A helical phenylalanine, preceded closely by a pair of aspartates, marks this site on a MerR family transcriptional regulator from a Deltaproteobacteria bacterium. The binder is an antibody Fv. All structures here are modelled, and the effects on binding are computed estimates that no experiment has tested.

Target sequence: MRFYSRTEIIKLLEIDDGFVEALEREDIVAPDAPARETGEFSEQMLERVRVAYNLVHDLEVNLPGVAIIVQMREEMSGLRHRLEGLLNDLRESSTDR

Starting design: VH: QVQLTESGPGLVAPSQSLSITCTVSGFSLTSYKVHWVRQPPGKGLEWLVVIYSDGDDNYNSALKSRLSISKDNSKSQVFLKMNSLQTDDTAMYYCARDNYFDYWGQGTTLTVSS VL: DIELTQSPATLSVTPGDSVSLSCRASQSISDIVHWYQQKSHESPRLLIKYADELESGIPSRFSGSGSGTDFTLSINSVETEDFGMYFCQQSFRFPRTFGGGTKLEIK

This is the structural model for those sequences.
């Protein structure tokens, strides 16, 4: 699993660290890397920053709105994975037992 | 007491290079980022570059080819090197701390004149 | 680059007046705007961070507002010590940029 430093996120997304700090102040992103890692942020946190930037830049969403959208997006992804698991369980039961 | 102090050569001829130093006290360069900002006489402010706590940097792309930033954490000093100076580089040069520039130095004047 | 346009360029007022200074961004920058005061022969001084957060030690007559592209610095009951230049600055996207400034002067 790869982790990213703050400066890596800034350069990858071509954003200012002031925007990352604003997202942290709104509890939208946080350092989530294990203490032994040299990076600070997971791929999930990088994706949150990317989504937040697009929402602000393209749709002019305020940061409280960004927080809600990011949360809903991740909850929907979690529900999709659970549904896929249930469908696999049903498929397996219907083929033999 | 947080303090930043700029020092530099004052007067430089065109096409030469300068090095200016920001000496900080009251905080550690391993905990805070530092920026360079300049202001031509009677004009507005122009952001030049930032150096981060971890030593990485980001430059104003318009000036990137002529700028170099570095620091010495143990001496509490940040260095700005600028090459190929022209008369329109004449300005007050400031260092400032953090994302919202909560502390500024007093500035050091650079005059580029033959 | 994100351009910040400040208006008016000069604002002449009498002490005791209330004023508003405008900063408009060329694209949406959320609330990631900071305001500075610069008096003659002095370094800039932070007043407001993140559009509306008053910096510690700054008088409560200063306030900020706005989000997206339009931002306002307000001074309720201007005092003689408030005359000088005011700049906005964005830290949403590199390069960081400043507005051209508004000069607040005595009428």
């Amino acid at each position: 699993m790869r982790f990213y430093s703050r400066t890596e996120i800034i350069k990858l997304l071509e954003i200012d660290d002031g925007f990352v700090e604003a997202l942290e102040r709104e509890d939208i992103v946080a350092p989530d890397a294990p203490a032994r890692e040299t990076g600070e942020f997971s791929e999930q946190m990088l994706e949150r920053v990317r989504v937040a930037y697009n929402l602000v830049h393209d749709l002019e969403v305020n940061l409280p709105g960004v927080a809600i959208i990011v949360q809903m997006r991740e909850e929907m992804s979690g529900l999709r994975h659970r549904l896929e698991g249930l469908l696999n369980d049903l498929r397996e039961s219907s083929t033999d037992r | 007491q947080v303090q930043l102090t700029e020092s530099g050569p004052g007067l430089v001829a065109p096409s030469q290079s300068l090095s200016i130093t920001c000496t900080v006290s009251g905080f550690s360069l391993t905990s805070y980022k530092v920026h360079w900002v300049r202001q031509p006489p009677g004009k507005g402010l122009e952001w030049l570059v930032v150096i981060y706590s971890d030593g990485d940097d980001n430059y104003n792309s318009a000036l990137k080819s002529r700028l170099s930033i570095s620091k010495d954490n143990s001496k509490s000093q940040v260095f700005l090197k600028m090459n190929s100076l022209q008369t329109d580089d004449t300005a007050m040069y400031y260092c400032a701390r953090d994302n919202y520039f909560d502390y500024w130095g007093q500035g050091t004047t650079l005059t580029v004149s033959s | 680059d994100i351009e910040l346009t400040q208006s008016p360029a000069t604002l002449s007022v009498t002490p005791g007046d209330s004023v508003s200074l405008s900063c408009r961004a060329s694209q949406s920058i959320s609330d990631i705007v900071h305001w500075y005061q610069q008096k003659s022969h002095e370094s800039p001084r932070l007043l407001i961070k993140y559009a509306d957060e008053l910096e510690s030690g700054i008088p409560s007559r200063f306030s900020g507002s706005g989000s997206g592209t339009d931002f306002t610095l307000s001074i309720n009951s201007v005092e003689t010590e408030d005359f000088g230049m005011y700049f906005c600055q964005q830290s949403f996207r590199f390069p960081r940029t400043f507005g051209g400034g508004t000069k607040l002067e005595i009428k």

Antibody residues are labelled HC (heavy chain) or LC (light chain), and unlabelled residues belong to the target. Numbering runs sequentially along each chain. Each candidate carries one edit and is compared with the parent, the best design up to that point.

## Candidate 1: LC S30N

With LC S30N in CDR-L1, the modelled interface deteriorates. LC Ser30 only grazes Val56 and Leu63, and the asparagine variant cannot be placed on the target with confidence. A larger polar group may sit poorly beside these hydrophobic residues, although such faint contacts explain little. The starting design remains the parent.

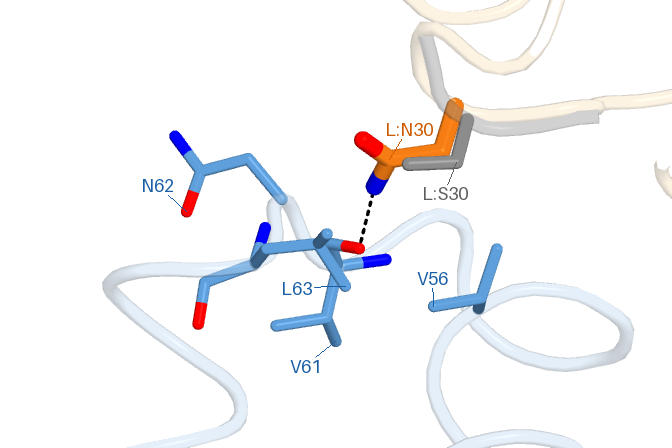
LC S30N is shown near Val56 and Leu63, with the old side chain in gray, the new one in orange and target residues in blue. Here and below, any dashes link polar atoms that lie close in one sampled model; the description keeps to bonds found in a majority of the models.

## Candidate 2: HC N58S

The CDR-H2 edit HC N58S improves the modelled interface. The asparagine brushes Ile10, and the smaller serine brushes Lys11 instead. More happens elsewhere: the hydrogen bond to Thr7 passes from HC Asp56 to HC Asp54, and the one to His57 passes from LC Gln27 to LC Arg93. LC Phe92 loses a backbone hydrogen bond with Asp16, and LC Asp31 comes close to the like-charged Glu26. These mixed changes offer no clear reason for the gain. The candidate becomes the parent.

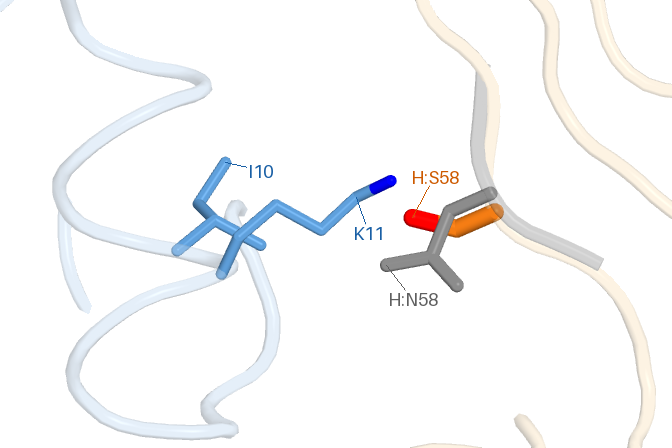
HC N58S is shown beside Ile10 and Lys11.

## Candidate 3: LC R96Y

The modelled interface deteriorates when LC R96Y is introduced into CDR-L3. In the parent, LC Arg96 lies against Asp16 and forms a salt bridge with it, whereas the variant has no reliable pose. Tyrosine removes the charge and adds a rigid, bulky ring, and this comparison alone cannot separate the two effects. The edit is dropped.

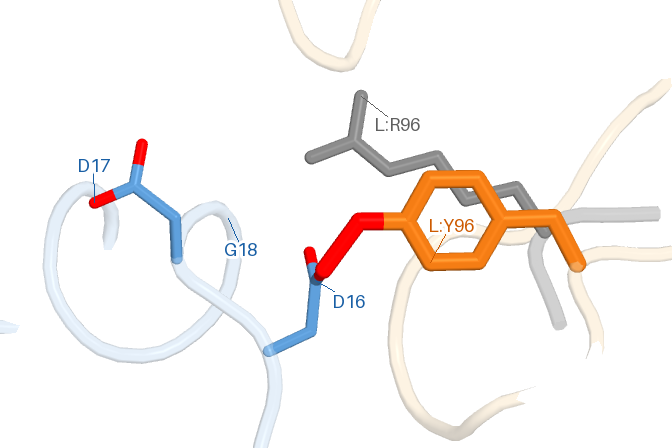
LC R96Y is shown with Asp16, Asp17 and Gly18.

## Candidate 4: HC Y52I

HC Y52I, in CDR-H2, causes a sharp deterioration of the modelled interface. The tyrosine rests against Thr7 and Ile10 on a target helix, and with isoleucine the binding mode becomes uncertain. Isoleucine is hydrophobic, but it probably lacks the reach and flat face needed to cover this surface. The parent is unchanged.

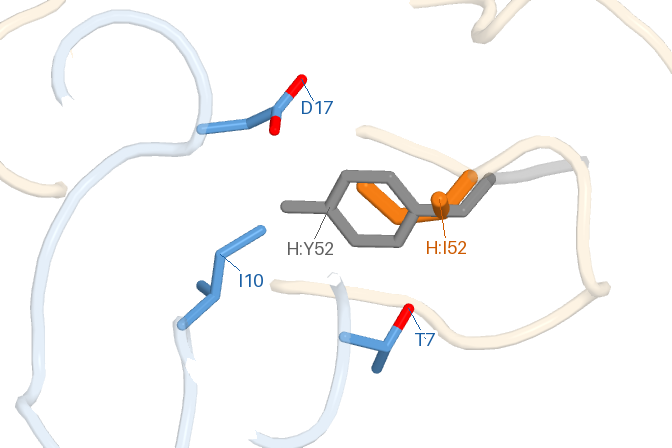
HC Y52I is shown with Thr7, Ile10 and Asp17.

## Candidate 5: HC K33Q

With HC K33Q in CDR-H1, the modelled interface improves. HC Lys33 forms a salt bridge with Asp17, and glutamine replaces it with a hydrogen bond to the same residue. A neutral amide can satisfy a carboxylate while costing less to strip of water than a charged amine, which may account for the gain. This candidate, which also carries HC N58S, is the new parent.

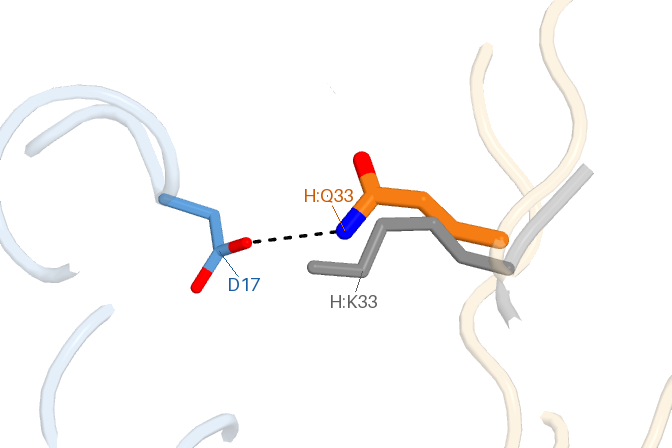
HC K33Q is shown next to Asp17.

## Candidate 6: LC I32L

Conservative as it looks, LC I32L in CDR-L1 makes the modelled interface deteriorate markedly. LC Ile32 sits against Phe19 and Ala22, and leucine yields no dependable model of the complex. The two side chains are similar in size and hydrophobicity but branch at different carbons, which suggests that this helical patch requires a particular shape. Isoleucine is retained.

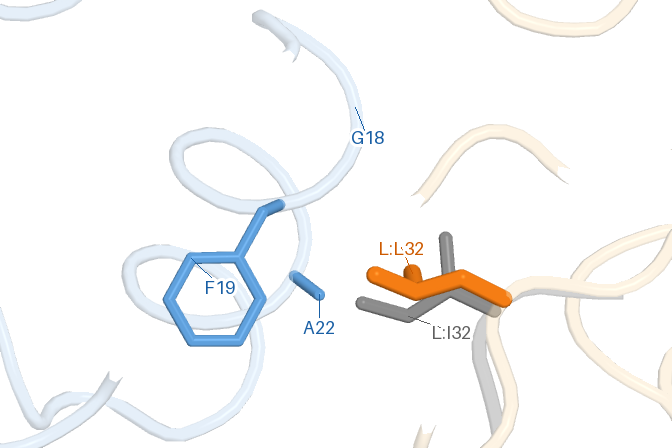
LC I32L is shown against Gly18, Phe19 and Ala22.

## Candidate 7: HC Y52V

A large deterioration of the modelled interface follows HC Y52V. In the current parent, this CDR-H2 tyrosine contacts Asp17 as well as Thr7 and Ile10. The valine variant has no well-defined placement. Valine is shorter even than isoleucine, and the two results together suggest that a branched aliphatic group cannot substitute for the ring. The edit is discarded.

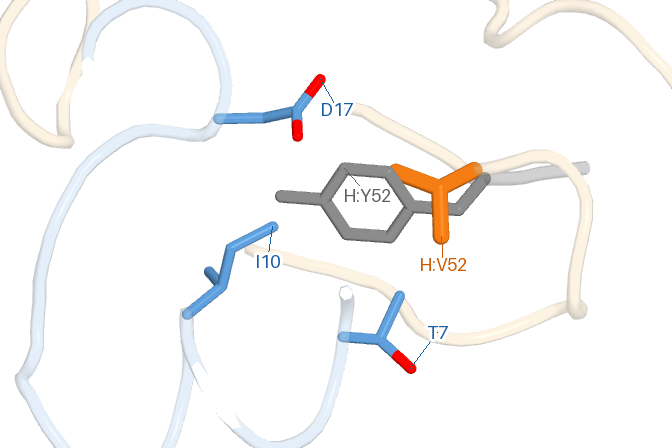
HC Y52V is laid onto the parent's pose, with Thr7, Ile10 and Asp17.

## Candidate 8: HC N99D

The modelled interface deteriorates strongly with HC N99D in CDR-H3. HC Asn99 lies against Asp17 and hydrogen-bonds to Asp17, Glu21 and the backbone of Gly18. No trustworthy pose emerges for the variant. Aspartate keeps the shape of asparagine but cannot donate hydrogen bonds from its side chain, and a negative charge between two target carboxylates is expected to be repelled. Asparagine stays.

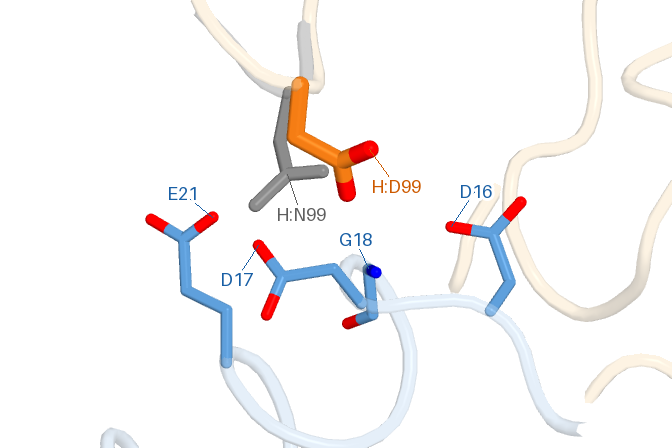
HC N99D is laid onto the parent's pose among Asp16, Asp17, Gly18 and Glu21.

## Candidate 9: HC Y52H

HC Y52H, which puts a smaller ring in CDR-H2, leads the modelled interface to deteriorate. Histidine keeps the contact with Thr7 but no longer reaches Ile10 or Asp17, while LC Phe92 regains its backbone hydrogen bond with Asp16. The loss is milder than with isoleucine or valine, consistent with a flat ring preserving part of the role of tyrosine. The parent stands.

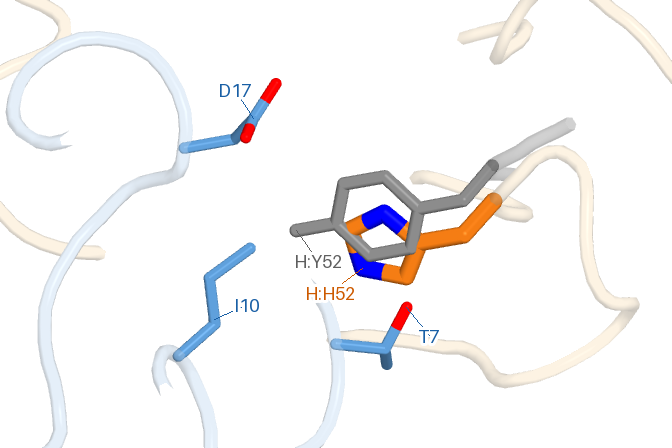
HC Y52H is shown with Thr7, Ile10 and Asp17.

## Candidate 10: LC I32N

Under the CDR-L1 edit LC I32N, the modelled interface deteriorates severely. Where isoleucine covers Phe19 and Ala22, asparagine leaves the pose unresolved. A polar amide is a poor match for these nonpolar side chains. Since leucine also fares badly, the position probably needs the shape of isoleucine as well as its hydrophobicity. The edit is not kept.

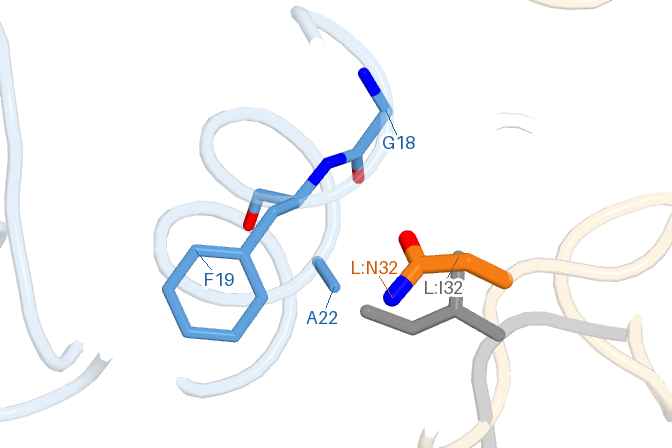
LC I32N is shown facing Gly18, Phe19 and Ala22.

## Candidate 11: LC S91D

LC S91D in CDR-L3 brings a steep deterioration of the modelled interface. LC Ser91 makes a backbone-to-backbone hydrogen bond with Phe19, and the variant cannot be positioned reliably. Aspartate could in principle make the same bond, so the likelier difficulty is a larger, negative side chain close to the target's main chain and to Asp16. Serine is retained.

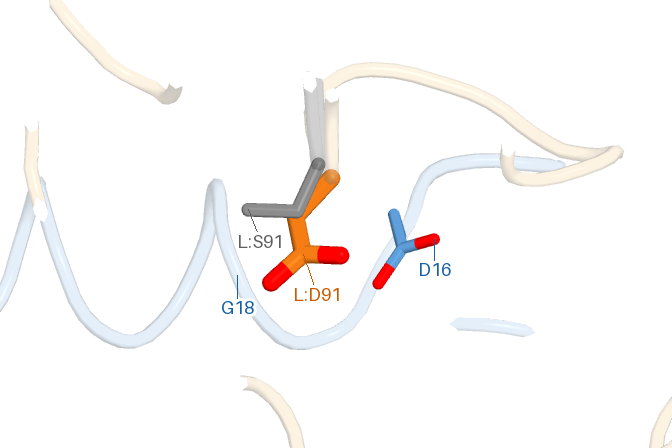
LC S91D is shown near Asp16 and Gly18.

## Candidate 12: LC Y50I

In CDR-L2, LC Y50I causes the modelled interface to deteriorate. LC Tyr50 hydrogen-bonds to Glu21 and lies along Glu21, Ala22 and Arg25, whereas isoleucine makes only a glancing contact with Arg25. HC Tyr100 picks up a hydrogen bond to Glu21, but this apparently does not make up for the lost coverage of the helix. The parent is kept.

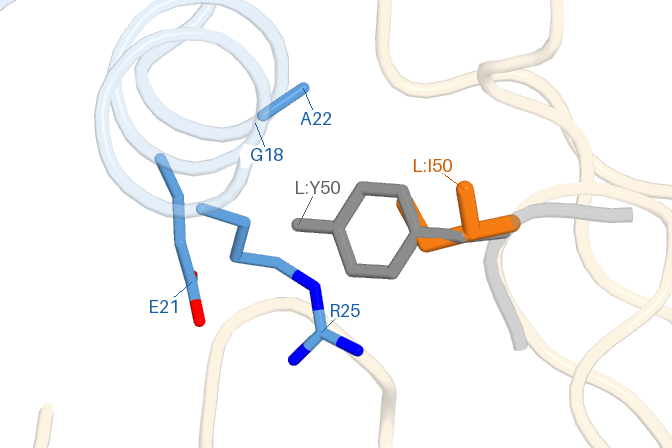
LC Y50I is shown with Gly18, Glu21, Ala22 and Arg25.

## Candidate 13: LC Q27F

The modelled interface deteriorates substantially after LC Q27F in CDR-L1. Glutamine hydrogen-bonds to His57 in the parent, whereas phenylalanine rests on Val56 and Glu60, and the binder shifts. LC Asp31 gains a salt bridge with Arg25, LC Phe92 reaches Ala22, and HC Asp98 moves away from the like-charged Glu21. Across the interface, HC Asp54 loses its hydrogen bond to Thr7, and HC Asp56 trades its salt bridge with Lys11 for simple packing. The new contacts seem to come at the cost of the overall fit, and the edit is dropped.

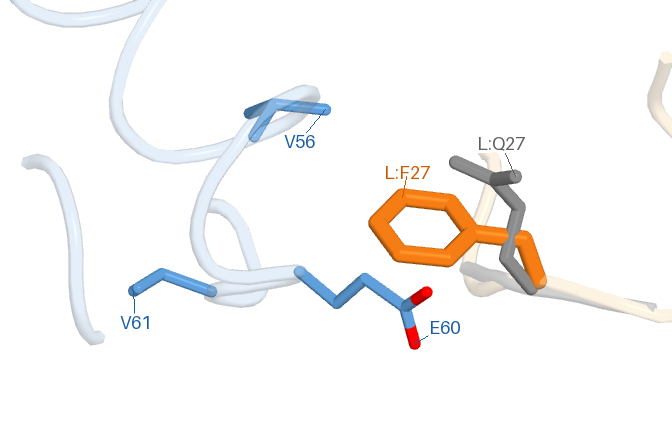
LC Q27F is shown near Val56, Glu60 and Val61, with the parent laid onto the new pose.

## Candidate 14: LC R96T

With LC R96T in CDR-L3, the modelled interface improves greatly. The arginine's packing and salt bridge with Asp16 disappear, and threonine only just reaches that residue. Nearby, HC Gln33 now packs against Asp17 and HC Asn99 against Gly18. Other changes are mixed: HC Asn99 loses its hydrogen bond to Asp17, LC Tyr50 loses contact with Ala22, and HC Asp98 approaches the like-charged Asp17 while LC Asp31 leaves Glu26.

Tyrosine at this position was unfavorable in an earlier parent, so removing the charge is unlikely to be the whole explanation. A small side chain may instead let the target segment from Asp16 to Gly18 settle between the two chains. The candidate becomes the parent.

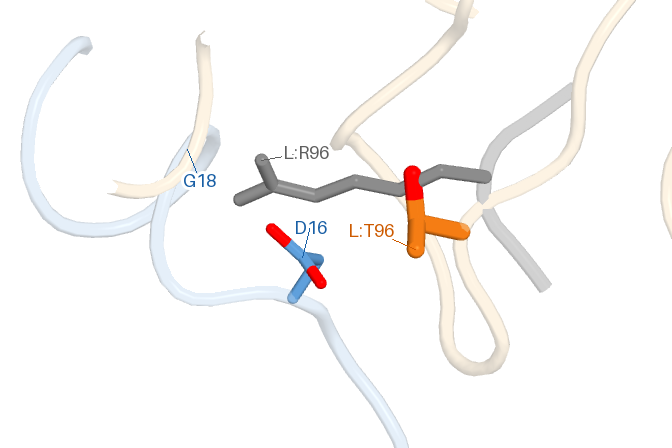
LC R96T is shown beside Asp16 and Gly18.

## Candidate 15: HC D54L

HC D54L, in CDR-H2, makes the modelled interface deteriorate. HC Asp54 hydrogen-bonds to Thr7, whereas leucine holds no persistent contact with the target. The edit appears to remove a useful polar interaction without adding hydrophobic packing in return. Aspartate stays.

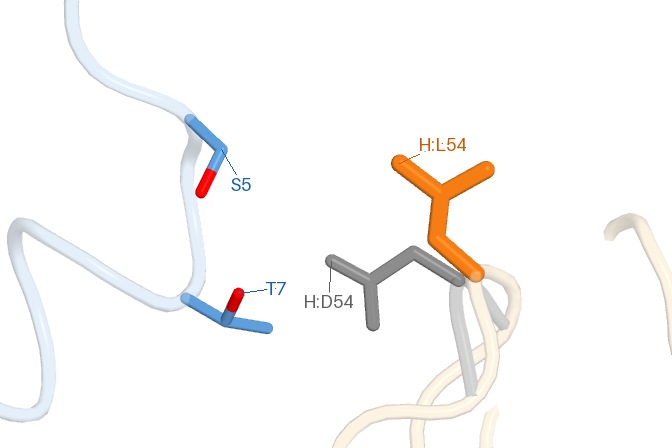
HC D54L is shown near Ser5 and Thr7.

## Candidate 16: HC D54W

A pronounced deterioration of the modelled interface accompanies HC D54W at the same position. Tryptophan cannot accept the hydrogen bond from Thr7 as aspartate does, and the variant's pose is uncertain. Its bulk may also crowd the loop against the target, which would explain why it fares worse than leucine. The parent is unchanged.

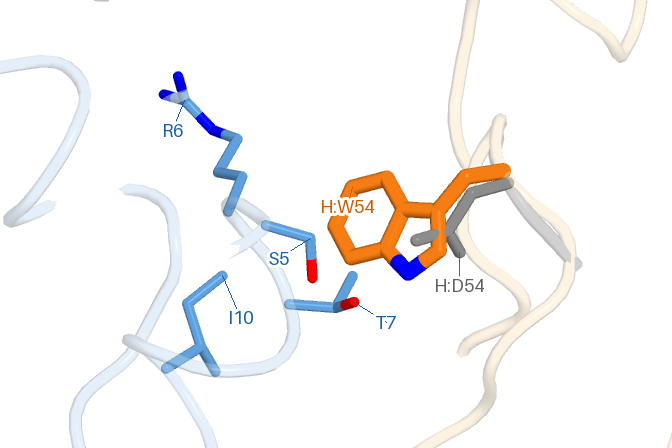
HC D54W is laid onto the parent's pose, with Ser5, Arg6, Thr7 and Ile10.

## Candidate 17: HC D56A

The CDR-H2 edit HC D56A leaves the modelled interface essentially level with the parent's. Alanine preserves the packing against Thr7 but gives up the salt bridge with Lys11. That ion pair therefore seems to contribute little, perhaps because water solvates both partners about as well as they satisfy each other. With no gain, the edit is not carried forward.

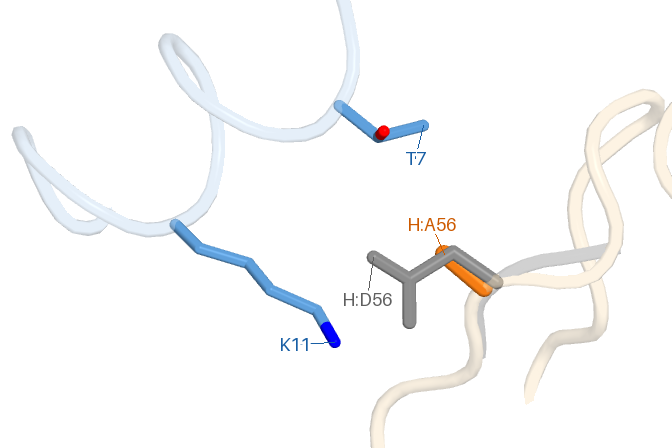
HC D56A is shown with Thr7 and Lys11.

## Candidate 18: LC F92K

With LC F92K in CDR-L3, the modelled interface deteriorates heavily. LC Phe92 nests against Phe19, Tyr53 and Val56, and its backbone hydrogen-bonds with that of Asp16. The lysine variant gives no credible pose. A flexible, charged side chain is probably unable to replace an aromatic ring in this hydrophobic cluster. Phenylalanine is retained.

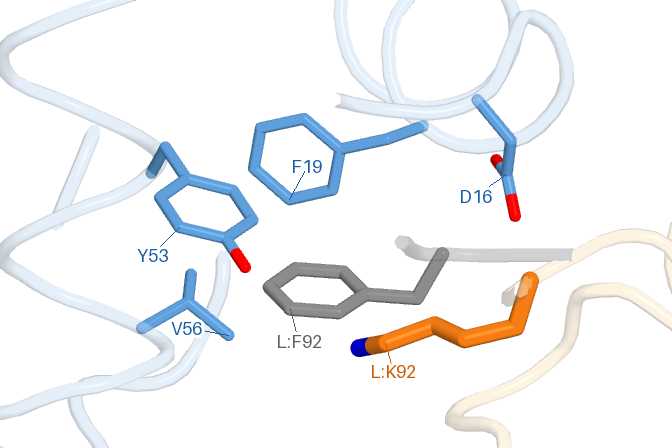
LC F92K is shown with Asp16, Phe19, Tyr53 and Val56.

## Final design

Candidate 14 is the best design overall, combining HC N58S, HC K33Q and LC R96T. Its interface is modelled with confidence and is predicted to be much better than that of the starting design.

Final sequence: VH: QVQLTESGPGLVAPSQSLSITCTVSGFSLTSYQVHWVRQPPGKGLEWLVVIYSDGDDSYNSALKSRLSISKDNSKSQVFLKMNSLQTDDTAMYYCARDNYFDYWGQGTTLTVSS VL: DIELTQSPATLSVTPGDSVSLSCRASQSISDIVHWYQQKSHESPRLLIKYADELESGIPSRFSGSGSGTDFTLSINSVETEDFGMYFCQQSFRFPTTFGGGTKLEIK

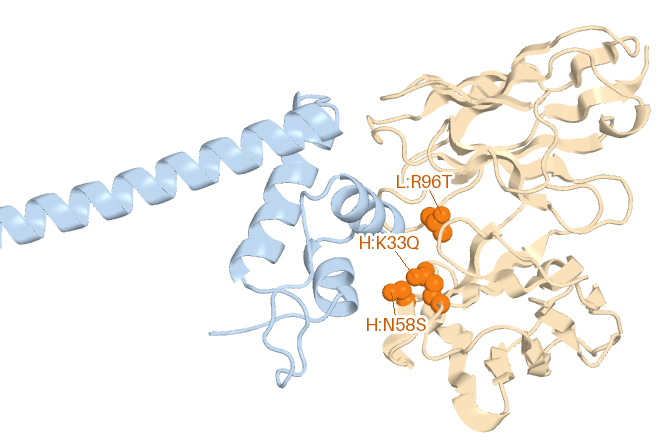
The final complex is shown with the target in pale blue, the binder in pale orange and the side chains that differ from the start as orange spheres.

## What the predictions favor

On the hydrophobic part of the site, the predictions favor closely fitted side chains: an aromatic LC Phe92 against Phe19, Tyr53 and Val56, and a β-branched LC Ile32 against Gly18, Phe19 and Ala22. Tyrosines are preferred on the flanking helical surfaces, with HC Tyr52 at Thr7 and LC Tyr50 along Glu21 and Arg25.

Around Asp16, Asp17 and Glu21, they favor compact, neutral polar residues, namely HC Gln33, HC Asn99, LC Ser91 and LC Thr96, with CDR-L3 close enough to pair its backbone with the target's. Salt bridges matter less than the acidic surface suggests, since those of HC Lys33 and LC Arg96 are replaced with a predicted gain and that of HC Asp56 is dispensable. Toward the edges, the models prefer the hydrogen bonds of HC Asp54 to Thr7 and LC Gln27 to His57, and serine over asparagine at HC 58 and LC 30.

The changes predicted to be unfavorable are added negative charge at HC 99 or LC 91, a bulky ring at LC 96, hydrophobic replacements at HC 54 or LC 27, smaller substitutes for either tyrosine, charge at LC 92, and even a modest change of shape at LC 32.